# Mutations in a minibinder against a CENP-V/GFA domain-containing protein

The target is a CENP-V/GFA domain-containing protein from Gammaproteobacteria.

Target sequence: MDSYDGNCGCGKVTFSLSLPKLLHQYSPRKCDCDFCVARDIAYLSDPEGLLDIECSEPLDVQRQGSDQAEFVSCPHCKSVIAATFQAREKRVGAVNAALLQARSALGESMVVSPKVLTPAQKVARWQTLWLTVKMPGGARR

Starting binder, the first template: SRLKRMTIRFKKYLKLLKDMEKDGDKSKELKELIDKVEKMLKYVKKVKKNPENEKKAIEKLDKLENEVMDMLAF

In silico complex, binder last:
């Protein structure tokens, strides 16, 4: 397991990302949904990885439309840190790869067009593929 | 062990993919992906029985896993 540090645009939110593979072995994935396209977000995940988010203030947590995922953002600069989902036993998520300090070591990003899935299939995919996420309690909604 | 954790993950990928097929996805792409993960599971089993080149086998399995994750994407 190797650890990689990152932060939001203003530095108020910091995080560490633990991964079982070297960073150059990952290609971030660009979602084609309107929210992510507008923000040019490419996500990184690994089912054995850990994203540990730290902030001295409550994090912003928002859903977009009818989506079940919750986007975690800096309360000050509004940088999107991760897409997350609260499962029964743990929170899972995918991190905004652009916020990694070592982002230049990543493989090339790829655009993905997710298949139309039922809500239950989306949750199953997230619980299968996404990182374990730790973050402070007391989120701002 | 790494091979044991790989087995657990690959079985989860296979279950996810087969559930999609069961829900009505008839695409050739999904069938090919299922076949790929099944072959990866067979290869892990072979490496467990004959660990002579485990390091190189793990590198190959890491590449195959990344391909599966890219195709499953997000």
């Amino acid at each position: 397991m190797d650890s990689y540090d990152g932060n939001c645009g203003c530095g108020k939110v910091t995080f560490s990302l633990s991964l079982p593979k070297l960073l150059h072995q990952y290609s971030p994935r660009k979602c084609d949904c309107d929210f992510c396209v507008a923000r040019d977000i490419a996500y990184l995940s690994d089912p054995e990885g850990l994203l540990d988010i730290e902030c001295s203030e409550p994090l912003d947590v928002q859903r977009q439309g009818s989506d079940q995922a919750e986007f975690v953002s800096c309360p000050h600069c509004k940088s999107v840190i991760a897409a997350t989902f609260q499962a029964r036993e743990k929170r899972v998520g995918a991190v905004n790869a652009a916020l990694l300090q070592a982002r230049s070591a990543l493989g090339e990003s790829m655009v993905v067009s997710p298949k139309v899935l039922t809500p239950a299939q989306k949750v199953a995919r997230w619980q299968t593929l996404w990182l374990t996420v730790k973050m402070p309690g007391g989120a701002r909604r | 062990s790494r091979l044991k954790r790989m087995t657990i993950r690959f079985k989860k990928y296979l279950k996810l993919l087969k559930d999609m097929e069961k829900d009505g996805d008839k695409s050739k792409e999904l069938k090919e992906l299922i076949d790929k993960v099944e072959k990866m599971l067979k290869y892990v089993k072979k490496v467990k029985k004959n660990p002579e080149n485990e390091k190189k086998a793990i590198e190959k399995l890491d590449k195959l896993e990344n391909e599966v994750m890219d195709m499953l994407a997000f």

All structures and binding outcomes here are computed, with no affinity measurements behind them.

Variant 1. After mutating arginine 5 to lysine in helix 1 and phenylalanine 74 to methionine at the C-terminus, predicted affinity stands below the template's. Binder Arg5 forms a salt bridge with target Glu48, which lysine only grazes. Phe74 rests against target Cys31, Tyr43 and Trp130, whereas methionine leaves this hydrophobic patch and brushes Val112 through Lys115 and Arg125. Either loss could be responsible.

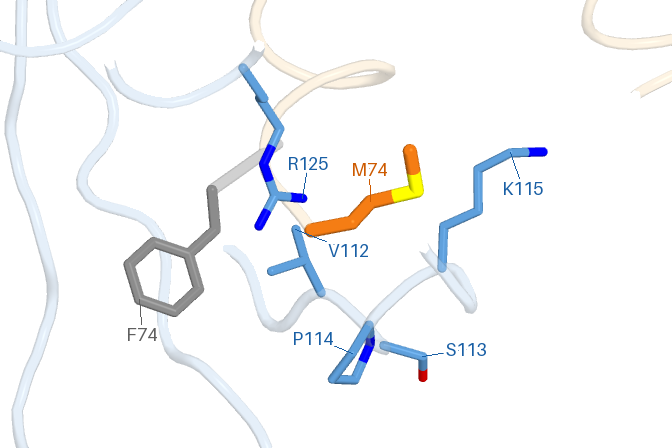
Phenylalanine 74 to methionine near target Val112 through Lys115 and Arg125, with the old binder overlaid on the new pose (old side chain gray, new orange, target blue). Here and below, any dashes link polar atoms that lie close in one sampled model; the discussion ignores those that don't recur across predictions.

Variant 2. The alanine 73 to serine variant performs on par with the template in the model. In the binder's terminal loop, alanine touches target Arg29 and Val112, and serine keeps only Arg29. A small polar side chain seems tolerated, but the mutation is not retained.

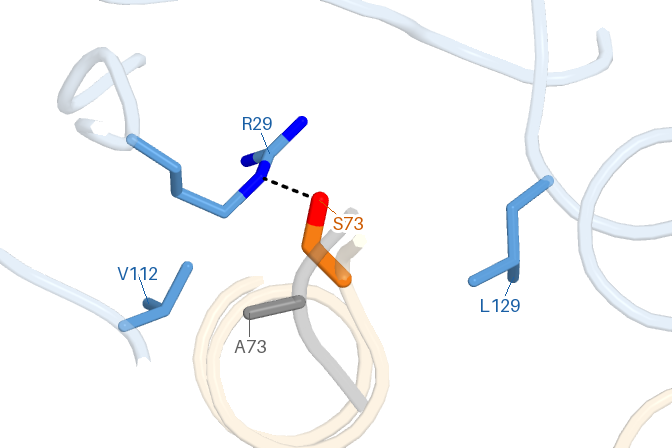
Alanine 73 to serine, with target Arg29, Val112 and Leu129.

Variant 3. The predicted effect of lysine 12 to alanine in helix 1, with aspartate 70 to glutamate in helix 3, is reduced target engagement. Either residue at binder position 12 merely skims target Thr128. Glu70 keeps the contact with target Met110 but, despite an unchanged charge, loses the salt bridge to Arg29. The extra length may fit poorly, although neither mutation is isolated.

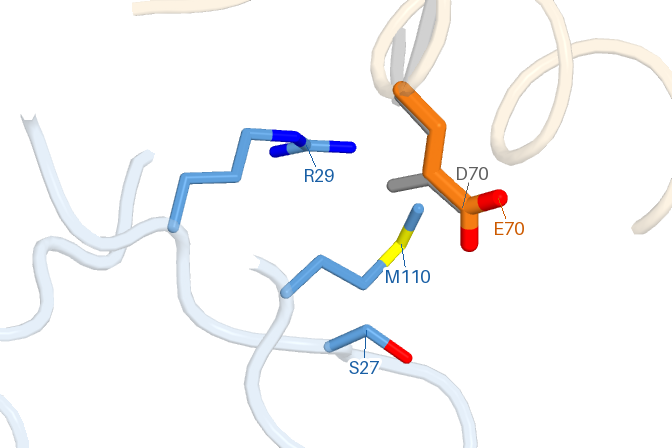
Aspartate 70 to glutamate, with target Ser27, Arg29 and Met110.

Variant 4. In this binder, leucine 16 to isoleucine is predicted to reduce binding. From helix 1, leucine lies against target Ala124, Arg125 and Thr128. Isoleucine loses Arg125, and the salt bridge from binder Glu65 to target Lys21 also disappears. Branching closer to the backbone probably suits this helical surface less well.

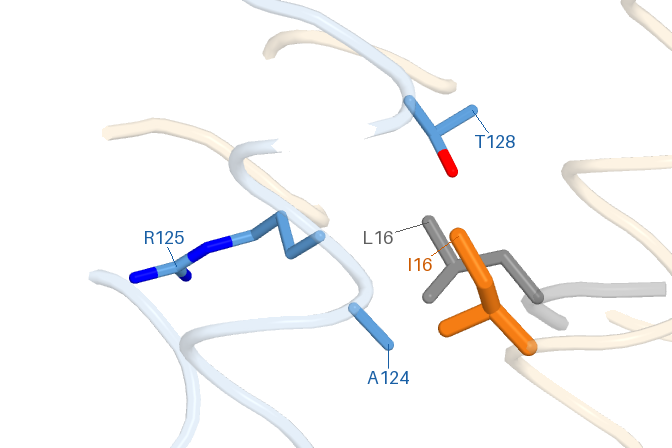
Leucine 16 to isoleucine, with target Ala124, Arg125 and Thr128.

Variant 5. If aspartate 62 is mutated to asparagine, the binder is expected to bind far worse. In the template, this helix 3 residue sits against target Lys21. The variant cannot be placed reliably, so its contacts are unknown. Removing a negative charge beside a lysine is a plausible cause.

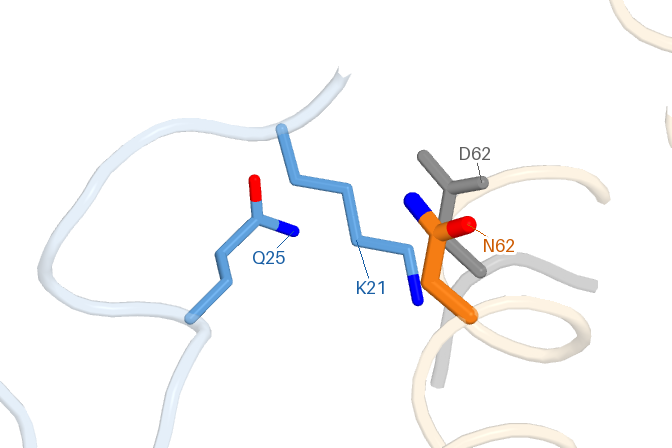
Aspartate 62 to asparagine, with target Lys21 and Gln25.

Variant 6. With leucine 16 to valine and glutamate 65 to tyrosine, modelled binding is far worse, and the binder's position is uncertain. Valine offers less reach toward target Ala124, Arg125 and Thr128, while tyrosine in helix 3 cannot reproduce the salt bridge to target Lys21. Both may contribute.

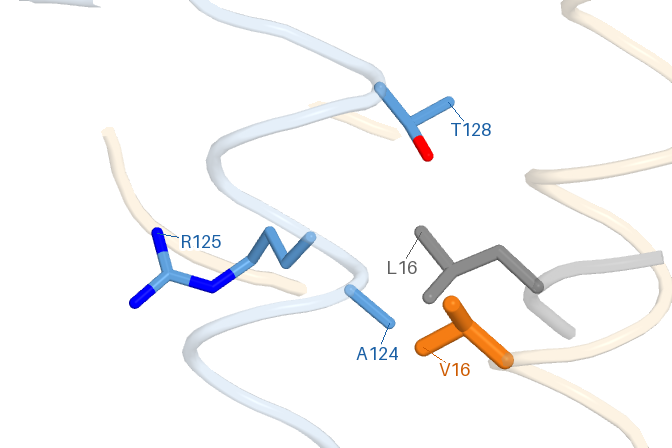
Leucine 16 to valine, with target Ala124, Arg125 and Thr128.

Variant 7. After arginine 2 to methionine and aspartate 70 to phenylalanine, predicted affinity falls far below the template's, with no dependable binding geometry. Binder Arg2, in helix 1, has only marginal contact with target Pro20 and Lys21. Asp70 is more involved, meeting target Arg29 and Met110, where a ring may be too bulky. The two effects cannot be separated.

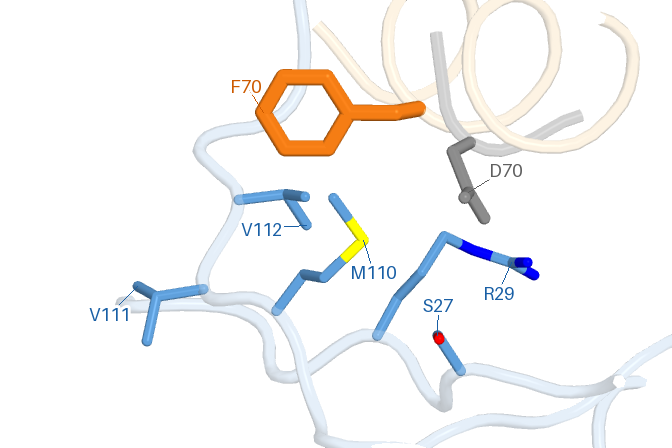
Aspartate 70 to phenylalanine, with target Ser27, Arg29 and Met110 through Val112.

Variant 8. The alanine 73 to tryptophan variant is computed to perform worse than the template. Tryptophan touches the same target residues as alanine, Arg29 and Val112. However, binder Phe74 loses target Cys31, and binder Asp25 loses its salt bridge to target Lys115. The large ring appears to disturb other contacts without adding any.

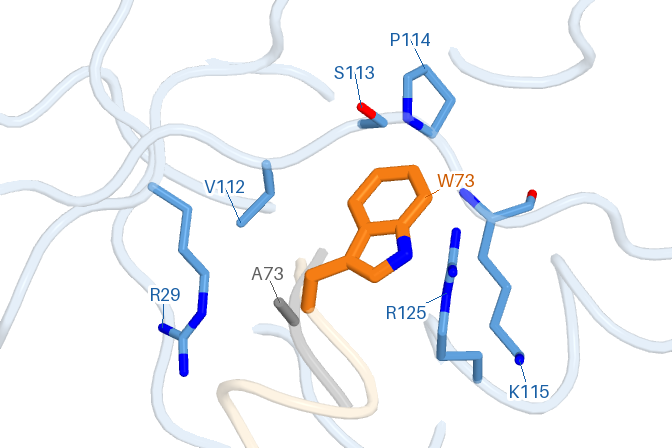
Alanine 73 to tryptophan, with target Arg29, Val112 through Lys115, and Arg125.

Variant 9. For phenylalanine 74 to leucine, predicted engagement is comparable to the template's. Leucine gives up target Cys31, Tyr43 and Trp130 and the backbone hydrogen bond to Arg125, settling instead against Arg125 and Leu129. This alternative packing may compensate, suggesting that a ring is not essential. The template keeps phenylalanine.

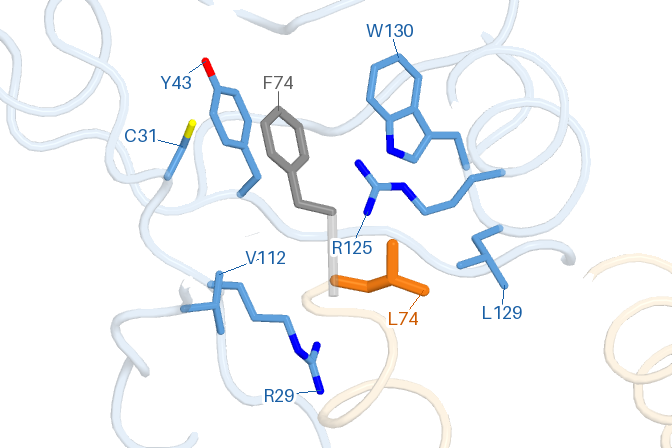
Phenylalanine 74 to leucine, with target residues including Cys31, Tyr43, Arg125, Leu129 and Trp130.

Variant 10. Aspartate 70 to asparagine boosts predicted binding. The salt bridge to target Arg29 gives way to light contacts with Ser27, Arg29, Met110 and Val112, and binder Phe74 loses target Cys31. These changes do not explain the gain, but they suggest that this site does not need a negative charge. Asn70 enters the template.

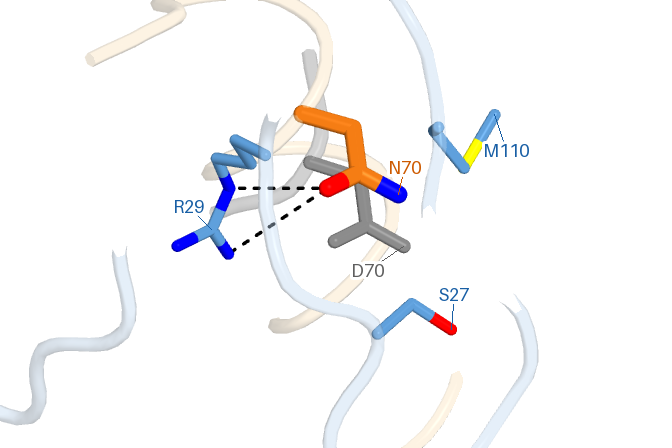
Aspartate 70 to asparagine, with target Ser27, Arg29 and Met110.

Variant 11. If aspartate 62 is mutated to asparagine in the new template, the binder is expected to bind worse. Aspartate here forms a salt bridge with target Lys21 and a hydrogen bond with Gln25. Asparagine still touches Lys21 but makes neither bond. As the two side chains are similar in size, charge is the likely difference.

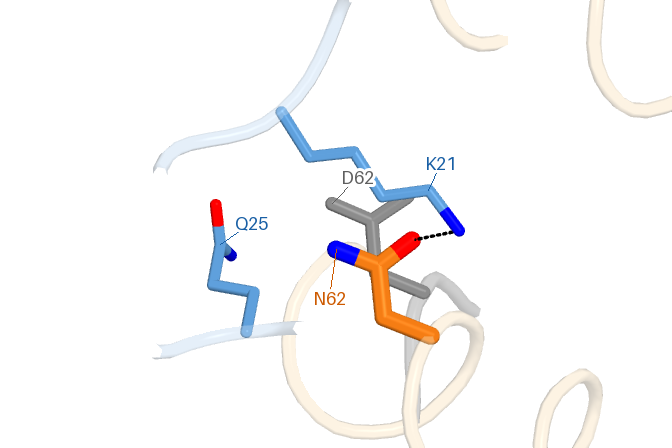
Aspartate 62 to asparagine in the Asn70 template, with target Lys21 and Gln25.

Variant 12. With aspartate 23 to lysine, computed binding is far worse. Binder Asp23, in helix 1, hydrogen-bonds to target Gln121, with which lysine makes only faint contact. The nearby salt bridge from binder Asp25 to target Lys115 is also lost. Lysine cannot accept a hydrogen bond through its side chain, and its charge may repel Lys115.

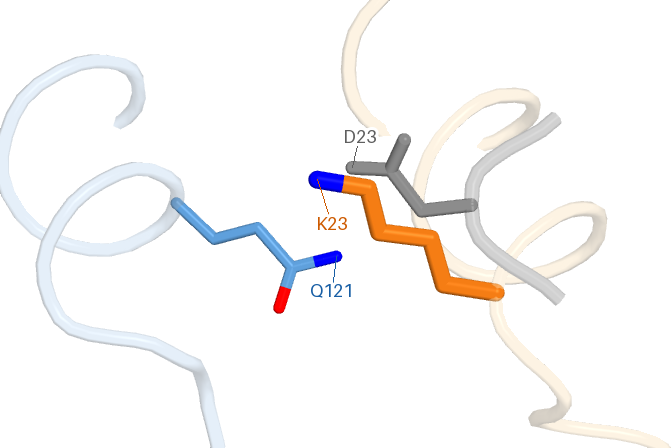
Aspartate 23 to lysine, with target Gln121.

Variant 13. After lysine 63 to valine and alanine 73 to serine, predicted affinity stands above the template's. Binder position 63, in helix 3, has no persistent target contact either way. Alanine touches target Val112 and Pro114, whereas serine lies against Arg125 and hydrogen-bonds to Trp130. Binder Ser27 and Glu29 gain contacts with target Lys115, although binder Asn66 and Phe74 lose hydrogen bonds. Serine alone made little difference on the earlier template, so neither mutation can be credited individually. Both are carried forward.

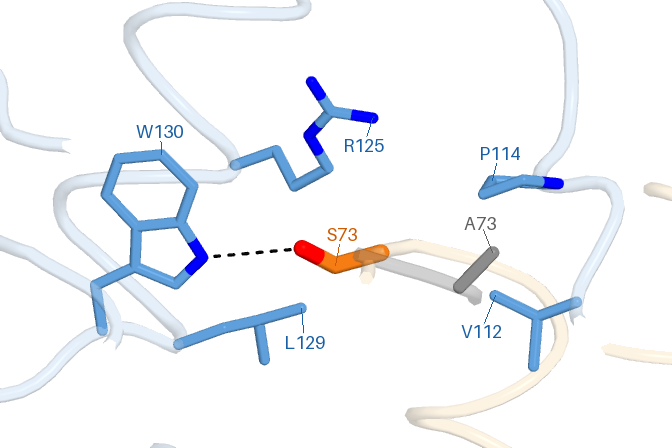
Alanine 73 to serine, with target Val112, Pro114, Arg125, Leu129 and Trp130.

Variant 14. On this updated template, the aspartate 62 to asparagine variant performs worse in the model. Its salt bridge to target Lys21 becomes a hydrogen bond, and binder Asn70 loses a hydrogen bond to target Arg29. With the same direction of effect on each template, a neutral amide seems unable to replace the charge.

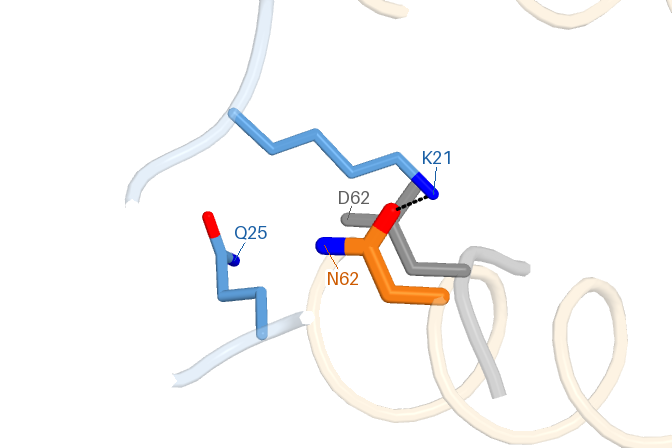
Aspartate 62 to asparagine in the Val63, Asn70 and Ser73 template, with target Lys21 and Gln25.

Variant 15. The predicted effect of phenylalanine 74 to glutamine is greatly reduced engagement. The template's ring contacts target Cys31, Tyr43, Ala83 and Trp130. Glutamine moves to Val112 and forms a backbone-to-backbone hydrogen bond with Lys115, while binder Ser27 and Glu29 lose that lysine. Binder Asn66 regains its hydrogen bonds, but these apparently cannot offset the loss of hydrophobic packing.

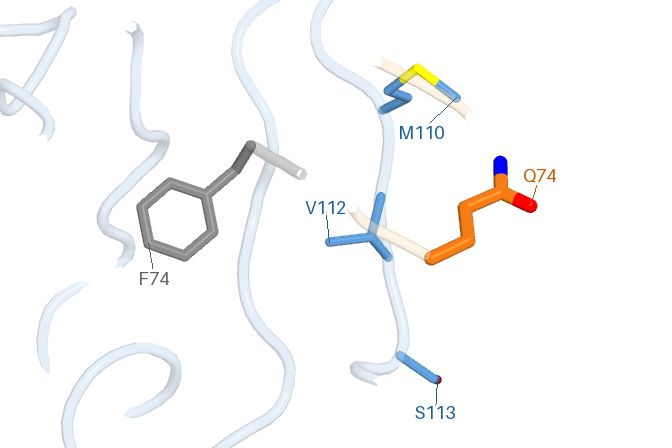
Phenylalanine 74 to glutamine near target Met110, Val112 and Ser113, with the old binder overlaid on the new pose.

Variant 16. Combining methionine 69 to glutamine with phenylalanine 74 to glutamine is predicted to reduce binding sharply. In helix 3, Gln69 keeps methionine's contact with target Arg29, adds a hydrogen bond to it and reaches Leu129. Gln74 again leaves the hydrophobic patch, and binder Arg5 and Arg9 lose packing against target Glu48. Since Gln74 alone gives a large decline, the contribution of Gln69 is unclear.

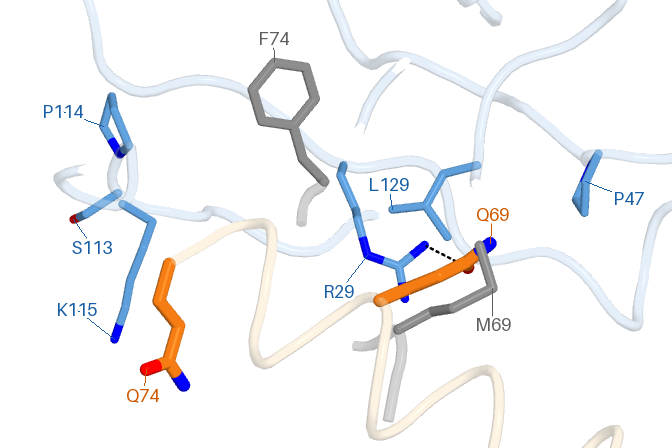
Methionine 69 and phenylalanine 74 to glutamine near target Arg29, Pro47, Ser113 through Lys115, and Leu129, with the old binder overlaid on the new pose.

The best design is variant 13, carrying lysine 63 to valine, aspartate 70 to asparagine and alanine 73 to serine. Its predicted binding is far better than the starting binder's, and its interface is modelled with confidence.

Final sequence: SRLKRMTIRFKKYLKLLKDMEKDGDKSKELKELIDKVEKMLKYVKKVKKNPENEKKAIEKLDVLENEVMNMLSF

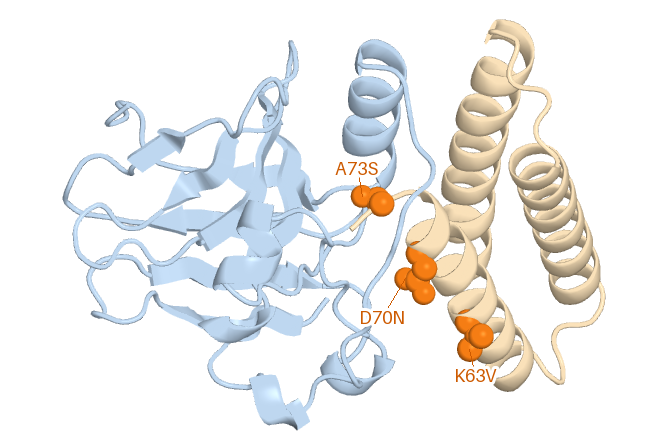
The final complex, with the target pale blue, the binder pale orange and side chains that differ from the start as orange spheres.

Against this target, the predictions favor a large hydrophobic residue at binder position 74, with phenylalanine reaching target Cys31, Tyr43, Ala83 and Trp130 and leucine tolerated on the starting template. They favor a small residue at 73, where serine can bond to target Trp130, and neutral asparagine at 70, beside target Arg29. Aspartate is preferred at 62, facing target Lys21, and at 23, facing target Gln121, while leucine at 16 suits the target helix bearing Ala124, Arg125 and Thr128. Salt bridges from binder Arg5 and Arg9 to target Glu48, Asp25 to target Lys115, and Glu65 to target Lys21 also support the modelled interface, though none is tested alone. The predictions disfavor glutamine at 74, bulk at 73, loss of charge at 62, charge reversal at 23 and beta-branching at 16, and, on evidence from paired mutations only, larger side chains at 70.